Interviewer: The target is a DUF393 domain-containing protein from Pseudomonadota.

Its sequence: MSKVKVYYNSACPVCDAGIKDQRRRMESCSAQVEWIDIDENPDVVKDIDAEQESVRERLHVVDQEGITKIGADAFAVLWAETPRQKWLARLVRFPVLSILSRLLYNSFAAGLYAWNRMKKRWVVDKKE

The starting minibinder: SEEEQMLLFRAFQSKFEAFMRAIDDLLKSGRGASLEEIRRVREASRRAMAAFFKYMDYIDEKDQ

The predicted pose of the binder on its target:
Amino acid sequence: MSKVKVYYNSACPVCDAGIKDQRRRMESCSAQVEWIDIDENPDVVKDIDAEQESVRERLHVVDQEGITKIGADAFAVLWAETPRQKWLARLVRFPVLSILSRLLYNSFAAGLYAWNRMKKRWVVDKKE
Amino acid sequence: SEEEQMLLFRAFQSKFEAFMRAIDDLLKSGRGASLEEIRRVREASRRAMAAFFKYMDYIDEKDQ
Repeated sequence: MSKVKVYYNSACPVCDAGIKDQRRRMESCSAQVEWIDIDENPDVVKDIDAEQESVRERLHVVDQEGITKIGADAFAVLWAETPRQKWLARLVRFPVLSILSRLLYNSFAAGLYAWNRMKKRWVVDKKE
Repeated sequence: SEEEQMLLFRAFQSKFEAFMRAIDDLLKSGRGASLEEIRRVREASRRAMAAFFKYMDYIDEKDQ
């Protein structure tokens, strides 16, 4: 049985709070979920061919089929596995709304990323 | 303080879910969406944004 793997950035207080809340909601789900904090070990992003700053900006989730989902699609994977949130997954995967959800999430994430950079919440790798 | 931060975040999450429910209700109406349904979506959006900015203000105060 394949695990769902969640790569998240605990240095962002908003992101950290969201993940803590989502973990609590998923305590009753049957899926095995591995929570991987890239702030503790940034090099783990190489396992999914991702950039550190990309994962700090947008949530990355590897689904049970081994496919990496990013942003709004990543949250949809988690909601689909959460009994009381399956309707949310259905809603954001609905055509048209999936496009709007990605645009809204990416805009929100970009703004949040800029705010965190202004606050210097983590050290950026020189390879940027 | 961690408890207060998470309380404010959960308040935002609750308002976000209410907004998503209002969207779901609007979609179930199909082409017959009423002004009342649109108003409910707009109001839910405002409440979610207000809760989020209250949460953000709390985080900014902690950073000082």

Designer: Every structure and outcome discussed here is a computational prediction, not a measurement.

Interviewer: True or false: the binder's Asp63→Gln mutant is predicted to bind less tightly than the starting design.

Designer: True. Asp63, near the end of helix 2, forms salt bridges with the target's Lys119 and Arg121, whereas Gln only grazes Arg121. Losing the negative charge beside this basic patch is the likely cost. The starting design remains our reference, the best so far, on which each mutant is built.

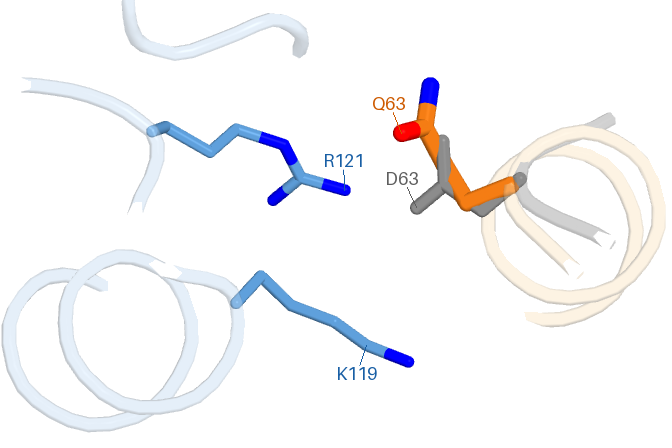
Asp63→Gln with the target's Lys119 and Arg121, showing the old side chain in gray, the new in orange and target residues in blue. Only one of the repeated predictions is pictured each time, with dashes for its possible hydrogen bonds; the text goes by what most predictions agree on, which may be fewer bonds.

Interviewer: Up, down or flat: what does Tyr55→Phe do to predicted binding?

Designer: Up, by a lot. On helix 2, Tyr55 hydrogen-bonds to the backbone of the target's Pro13 and rests against Val14. Phe gives up that bond, keeps Val14 and reaches Ala17, while the binder's Met6 picks up the target's Lys20. Burying a hydroxyl means stripping water from it, and perhaps the hydrogen bond doesn't repay that on such a nonpolar patch. This mutant becomes the reference.

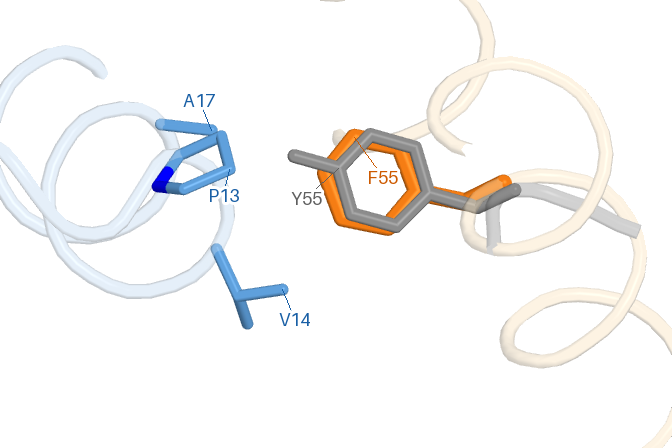
Tyr55→Phe with the target's Pro13, Val14 and Ala17.

Interviewer: Does Gln5→Glu improve the fit to the target?

Designer: No, predicted binding is about the same. Either side chain at this helix 1 position only brushes the target's Pro13 and Ala17, and neither of those offers a charge to pair with. The binder's Arg10 also loses its salt bridge to the target's Asp21, with no evident penalty. Gln5 stays.

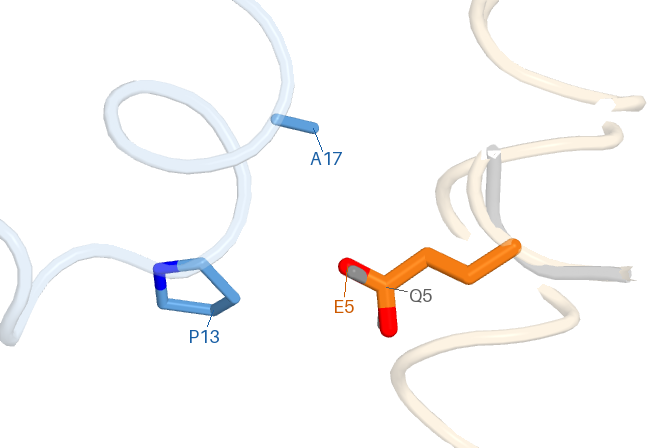
Gln5→Glu with the target's Pro13 and Ala17.

Interviewer: Would Asp63→Leu hurt how the binder sticks?

Designer: Yes, it's predicted to hurt. Leu settles against the target's Pro13, but the salt bridges to Lys119 and Arg121 are gone. The new hydrophobic contact apparently can't make up for them, so Asp63 stays.

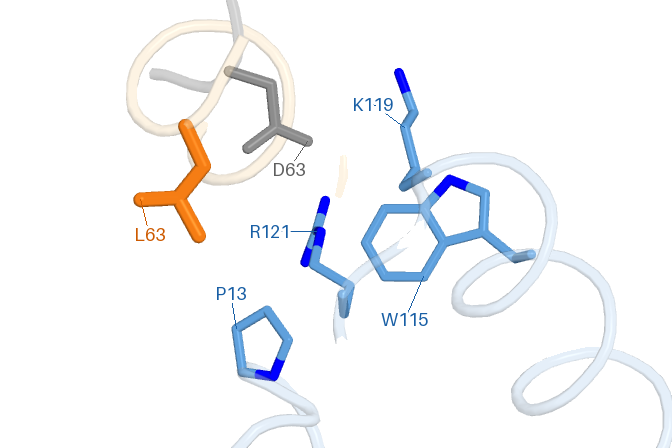
Asp63→Leu with the target's Pro13, Trp115, Lys119 and Arg121.

Interviewer: True or false: Glu2→Gln together with Asp63→Trp gives weaker predicted binding than the reference.

Designer: True. Glu2, at the start of helix 1, pairs with the target's Lys20, which Gln hardly reaches. Trp63 leans on the target's Pro13 instead of pairing with Lys119 and Arg121. The result fits the other replacements of Asp63, but I can't say how much each change contributes. Neither is kept.

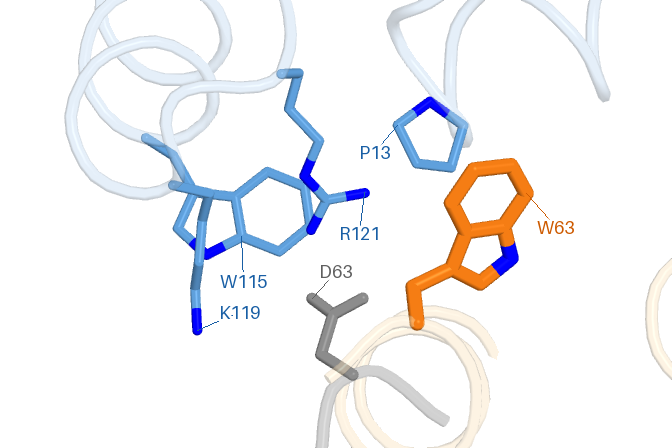
Asp63→Trp with the target's Pro13, Trp115, Lys119 and Arg121.

Interviewer: Is predicted binding up, down or flat with Ile59→Leu?

Designer: Flat. Ile59, on helix 2, lies against the target's Pro13 and Trp115, and so does Leu. They are equally sized hydrocarbons that branch at different points, a difference these rings seem to tolerate. The reference keeps Ile.

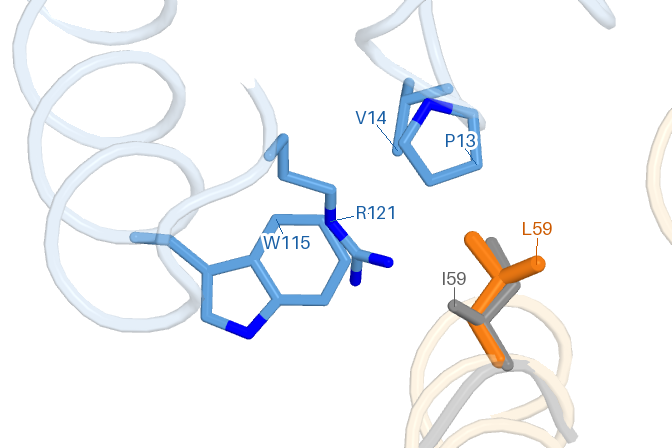
Ile59→Leu with the target's Pro13, Val14, Trp115 and Arg121.

Interviewer: Does Phe9→Trp make the interface more complementary?

Designer: Not so as to shift predicted binding. Phe9, on helix 1, covers Ala17, Gly18 and Asp21 of a target helix, where the small alanine and glycine leave room for a ring. Trp covers the same residues and extends to Val14, but the extra surface brings no clear gain. Phe stays.

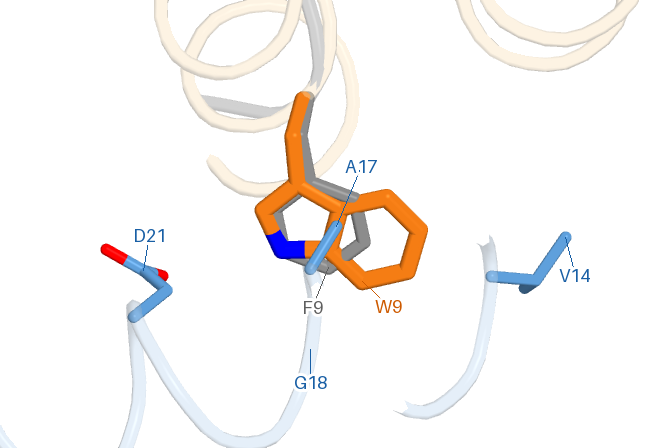
Phe9→Trp with the target's Val14, Ala17, Gly18 and Asp21.

Interviewer: Would combining Phe9→Trp with Leu27→Lys hurt?

Designer: No, the prediction shows no real effect. Trp9 again adds the target's Val14. Farther along helix 1, Leu27 contacts the target's Leu97, while Lys lies against Leu91 and Phe94, and the binder's Met6 loses touch with the target's Lys20. Lysine's long hydrocarbon stem may stand in for leucine while its charge stays in water. Neither change is carried forward.

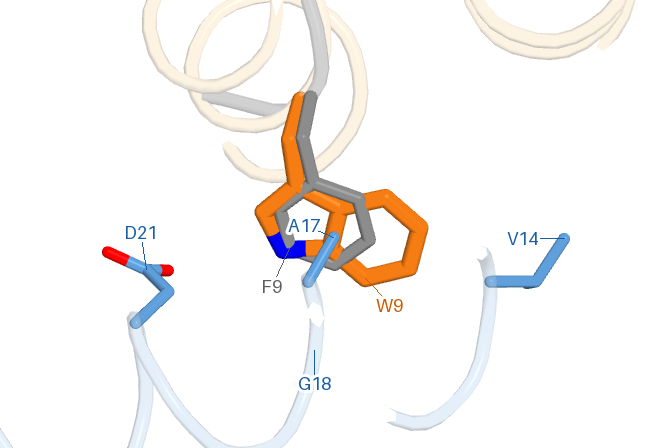
Phe9→Trp with the target's Val14, Ala17, Gly18 and Asp21.

Interviewer: True or false: the mutant with Met20→Leu and Phe52→Gln should bind less tightly than the reference.

Designer: True, it's predicted to be far weaker. In the reference, Met20 on helix 1 nestles among the target's Trp87, Leu88 and Leu91, and Phe52 on helix 2 meets the target's Phe108. The mutant can't be placed reliably on the target, so I have no new contacts to describe. Branched Leu may fit poorly where flexible Met does, or polar Gln may spoil an aromatic contact. Either or both could be responsible, and both are dropped.

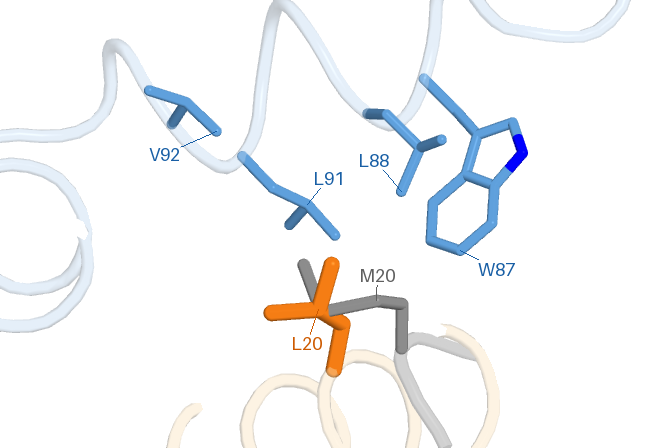
Met20→Leu with the target's Trp87, Leu88, Leu91 and Val92.

Interviewer: Up, down or flat for Leu27→Phe?

Designer: Flat, as modelled. The ring keeps the target's Leu97 and adds Phe94, while the binder's Arg10 loses its pairing with the target's Asp21. Given that Lys is also tolerated here, position 27 doesn't seem to demand a precise shape. Leu stays.

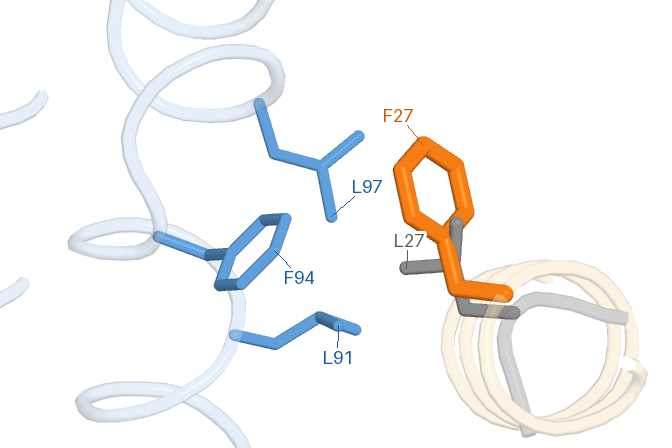
Leu27→Phe with the target's Leu91, Phe94 and Leu97.

Interviewer: Does Phe9→Gln improve the match with the target?

Designer: No, predicted binding is much worse. Without the ring over the target's Ala17, Gly18 and Asp21, no dependable bound arrangement emerges. Since Trp works here and Gln doesn't, I infer that this shallow surface needs a broad, largely nonpolar side chain. The reference keeps Phe9.

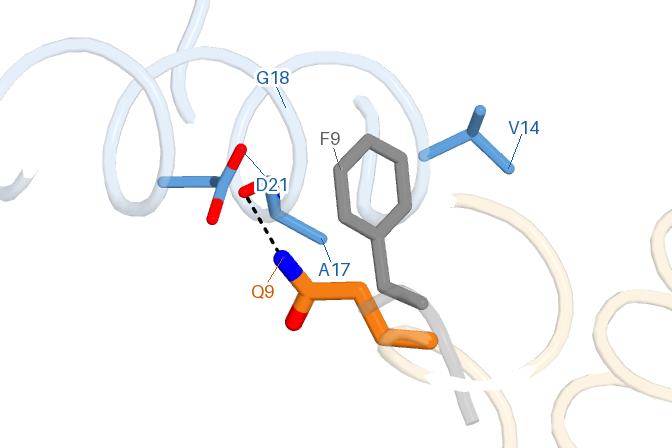
Phe9→Gln with the target's Val14, Ala17, Gly18 and Asp21.

Interviewer: Would Gln13→Met with Asp60→Glu hurt binding?

Designer: No, it's predicted to help. On helix 1, Gln13 skims the target's Asp21, Arg25 and Gln85, and Met skims only Asp21 and Arg25. On helix 2, Asp60 forms a salt bridge with the target's Lys119. Glu, longer by a methylene, keeps that bridge and also lies against and hydrogen-bonds to the target's Trp115. That extra reach is a plausible explanation, but neither change appears alone, so the credit belongs to the pair. Both enter the reference, alongside Phe55.

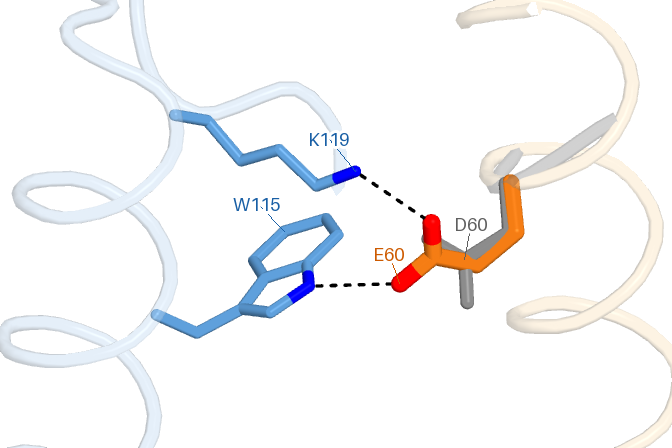
Asp60→Glu with the target's Trp115 and Lys119.

Interviewer: True or false: Asp24→Ser weakens predicted binding relative to this reference.

Designer: False, it's roughly equal. Asp24, on helix 1, touches the target's Leu91, and the smaller Ser does too. A leucine offers a carboxylate nothing to pair with, which may be why the charge is dispensable. Asp24 remains.

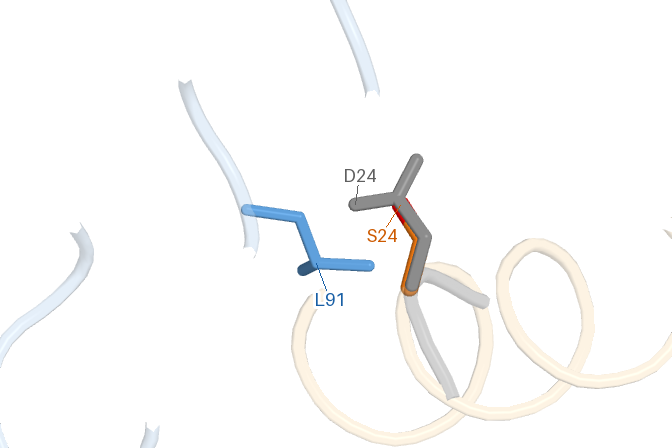
Asp24→Ser with the target's Leu91.

Interviewer: With Met13 and Glu60 in place, does Phe9→Gln send predicted binding up, down or flat?

Designer: Sharply down. Phe9 still covers the target's Ala17, Gly18 and Asp21 in the reference, and with Gln the binder's position again becomes uncertain. The gain made elsewhere apparently can't compensate for losing this ring, so Phe stays.

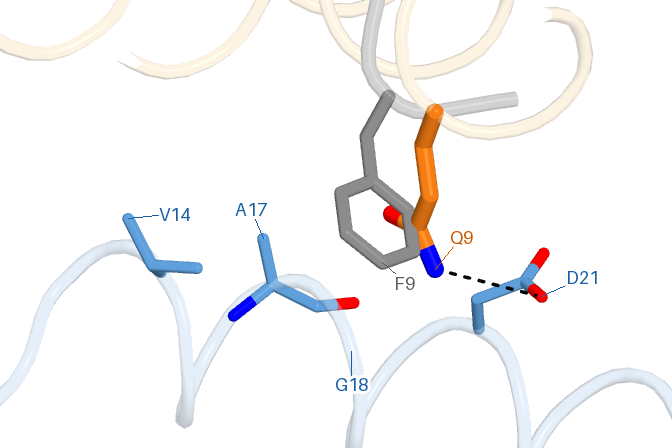
Phe9→Gln with the target's Val14, Ala17, Gly18 and Asp21.

Interviewer: Do Leu27→Asp and Ile59→Val together improve the fit?

Designer: No, predicted binding worsens. In the current reference, Leu27 rests against the target's Phe94 and Leu97, whereas Asp makes only glancing contact with Phe94. Val59 retains the target's Pro13 and Trp115, though with a smaller side chain. I suspect Asp, which is short and charged and lacks lysine's greasy stem, but Val could contribute as well. Neither is adopted.

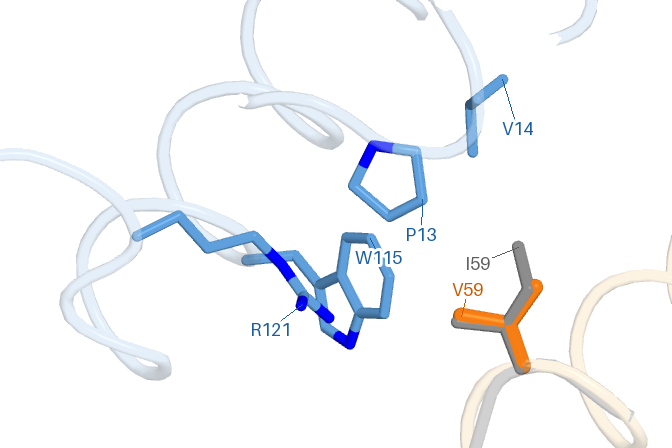
Ile59→Val with the target's Pro13, Val14, Trp115 and Arg121.

Interviewer: Would Leu7→Arg plus Phe9→Trp be harmful?

Designer: No, binding is expected to stay about level. Position 7, on helix 1, makes no lasting contact with the target as either Leu or Arg. Trp9 once more adds the target's Val14 to Ala17, Gly18 and Asp21 without a clear benefit. The reference is unchanged.

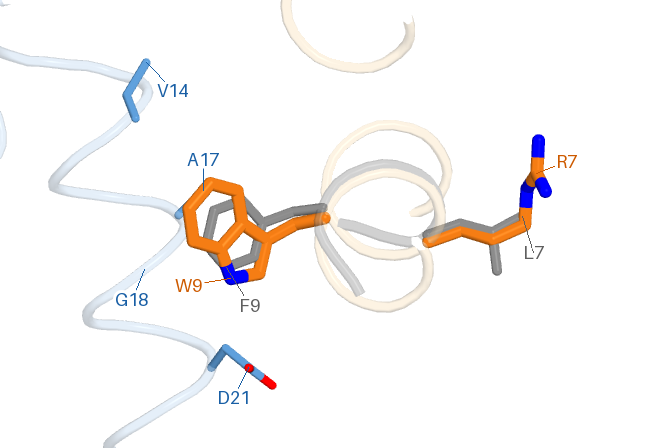
Phe9→Trp, in the mutant that also carries Leu7→Arg, with the target's Val14, Ala17, Gly18 and Asp21.

Interviewer: True or false: the Leu27→Ile mutant is predicted to hold the target less tightly.

Designer: False, the two are about equal. Ile meets the target's Phe94 and Leu97 just as Leu does, so this patch seems indifferent to where the side chain branches. Leu is retained.

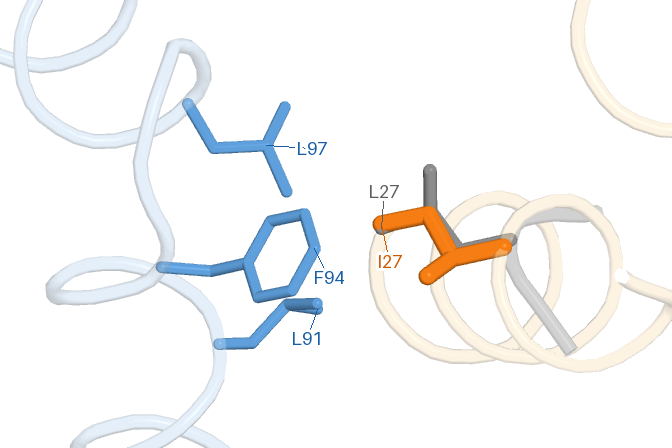
Leu27→Ile with the target's Leu91, Phe94 and Leu97.

Interviewer: And Leu27→Tyr: up, down or flat?

Designer: Flat in the prediction. Tyr also lies against the target's Phe94 and Leu97. It probably supplies the same kind of nonpolar surface, with no net gain from its ring or hydroxyl. Leu stays.

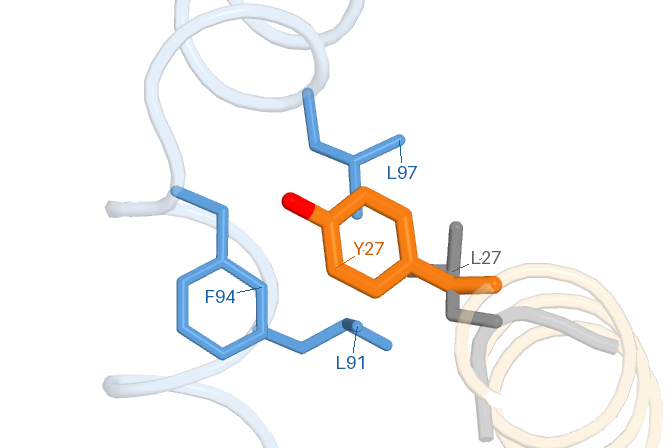
Leu27→Tyr with the target's Leu91, Phe94 and Leu97.

Interviewer: Which design comes out best overall?

Designer: The one carrying Tyr55→Phe, Gln13→Met and Asp60→Glu. It's predicted to bind far better than the starting design, and its interface is modelled with confidence.

Its sequence: SEEEQMLLFRAFMSKFEAFMRAIDDLLKSGRGASLEEIRRVREASRRAMAAFFKFMDYIEEKDQ

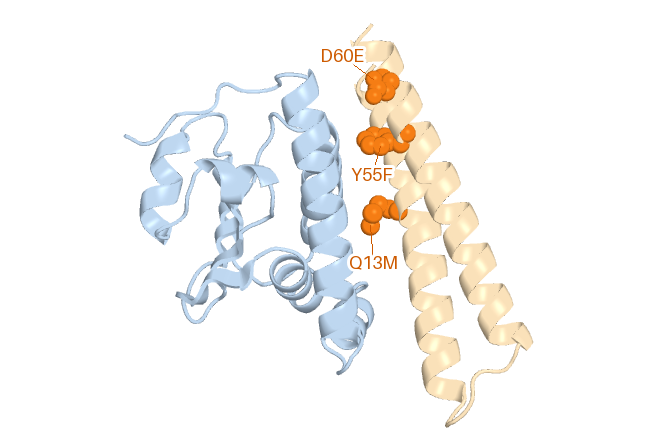
The whole final complex, with the target in pale blue, the binder in pale orange and the side chains that differ from the start as orange spheres.

Interviewer: So what does this target want from a binder?

Designer: The predictions favor aromatic rings over the target's stretch from Val14 to Gly18: Phe or Trp at binder position 9, and Phe rather than Tyr at 55. They also favor acidic residues at the end of helix 2, with Asp63 facing the target's Lys119 and Arg121, and Glu60 reaching Lys119 and Trp115. The benefit of Glu60 is seen only together with Met13.

The best design also sets Met20 against the target's Trp87, Leu88 and Leu91, and Phe52 against Val14 and Phe108. Both are worth preserving, though their separate importance is unresolved. Binder position 59 accepts Ile or Leu, and 27 accepts various side chains with ample nonpolar surface, while 5, 7 and 24 tolerate the replacements tried.

The predictions argue against Gln at 9, against removing the charge at 63, and against the pairs Leu20 with Gln52 and Asp27 with Val59. Extra bulk at 9 or 27 brings no predicted gain, even when it touches more of the target.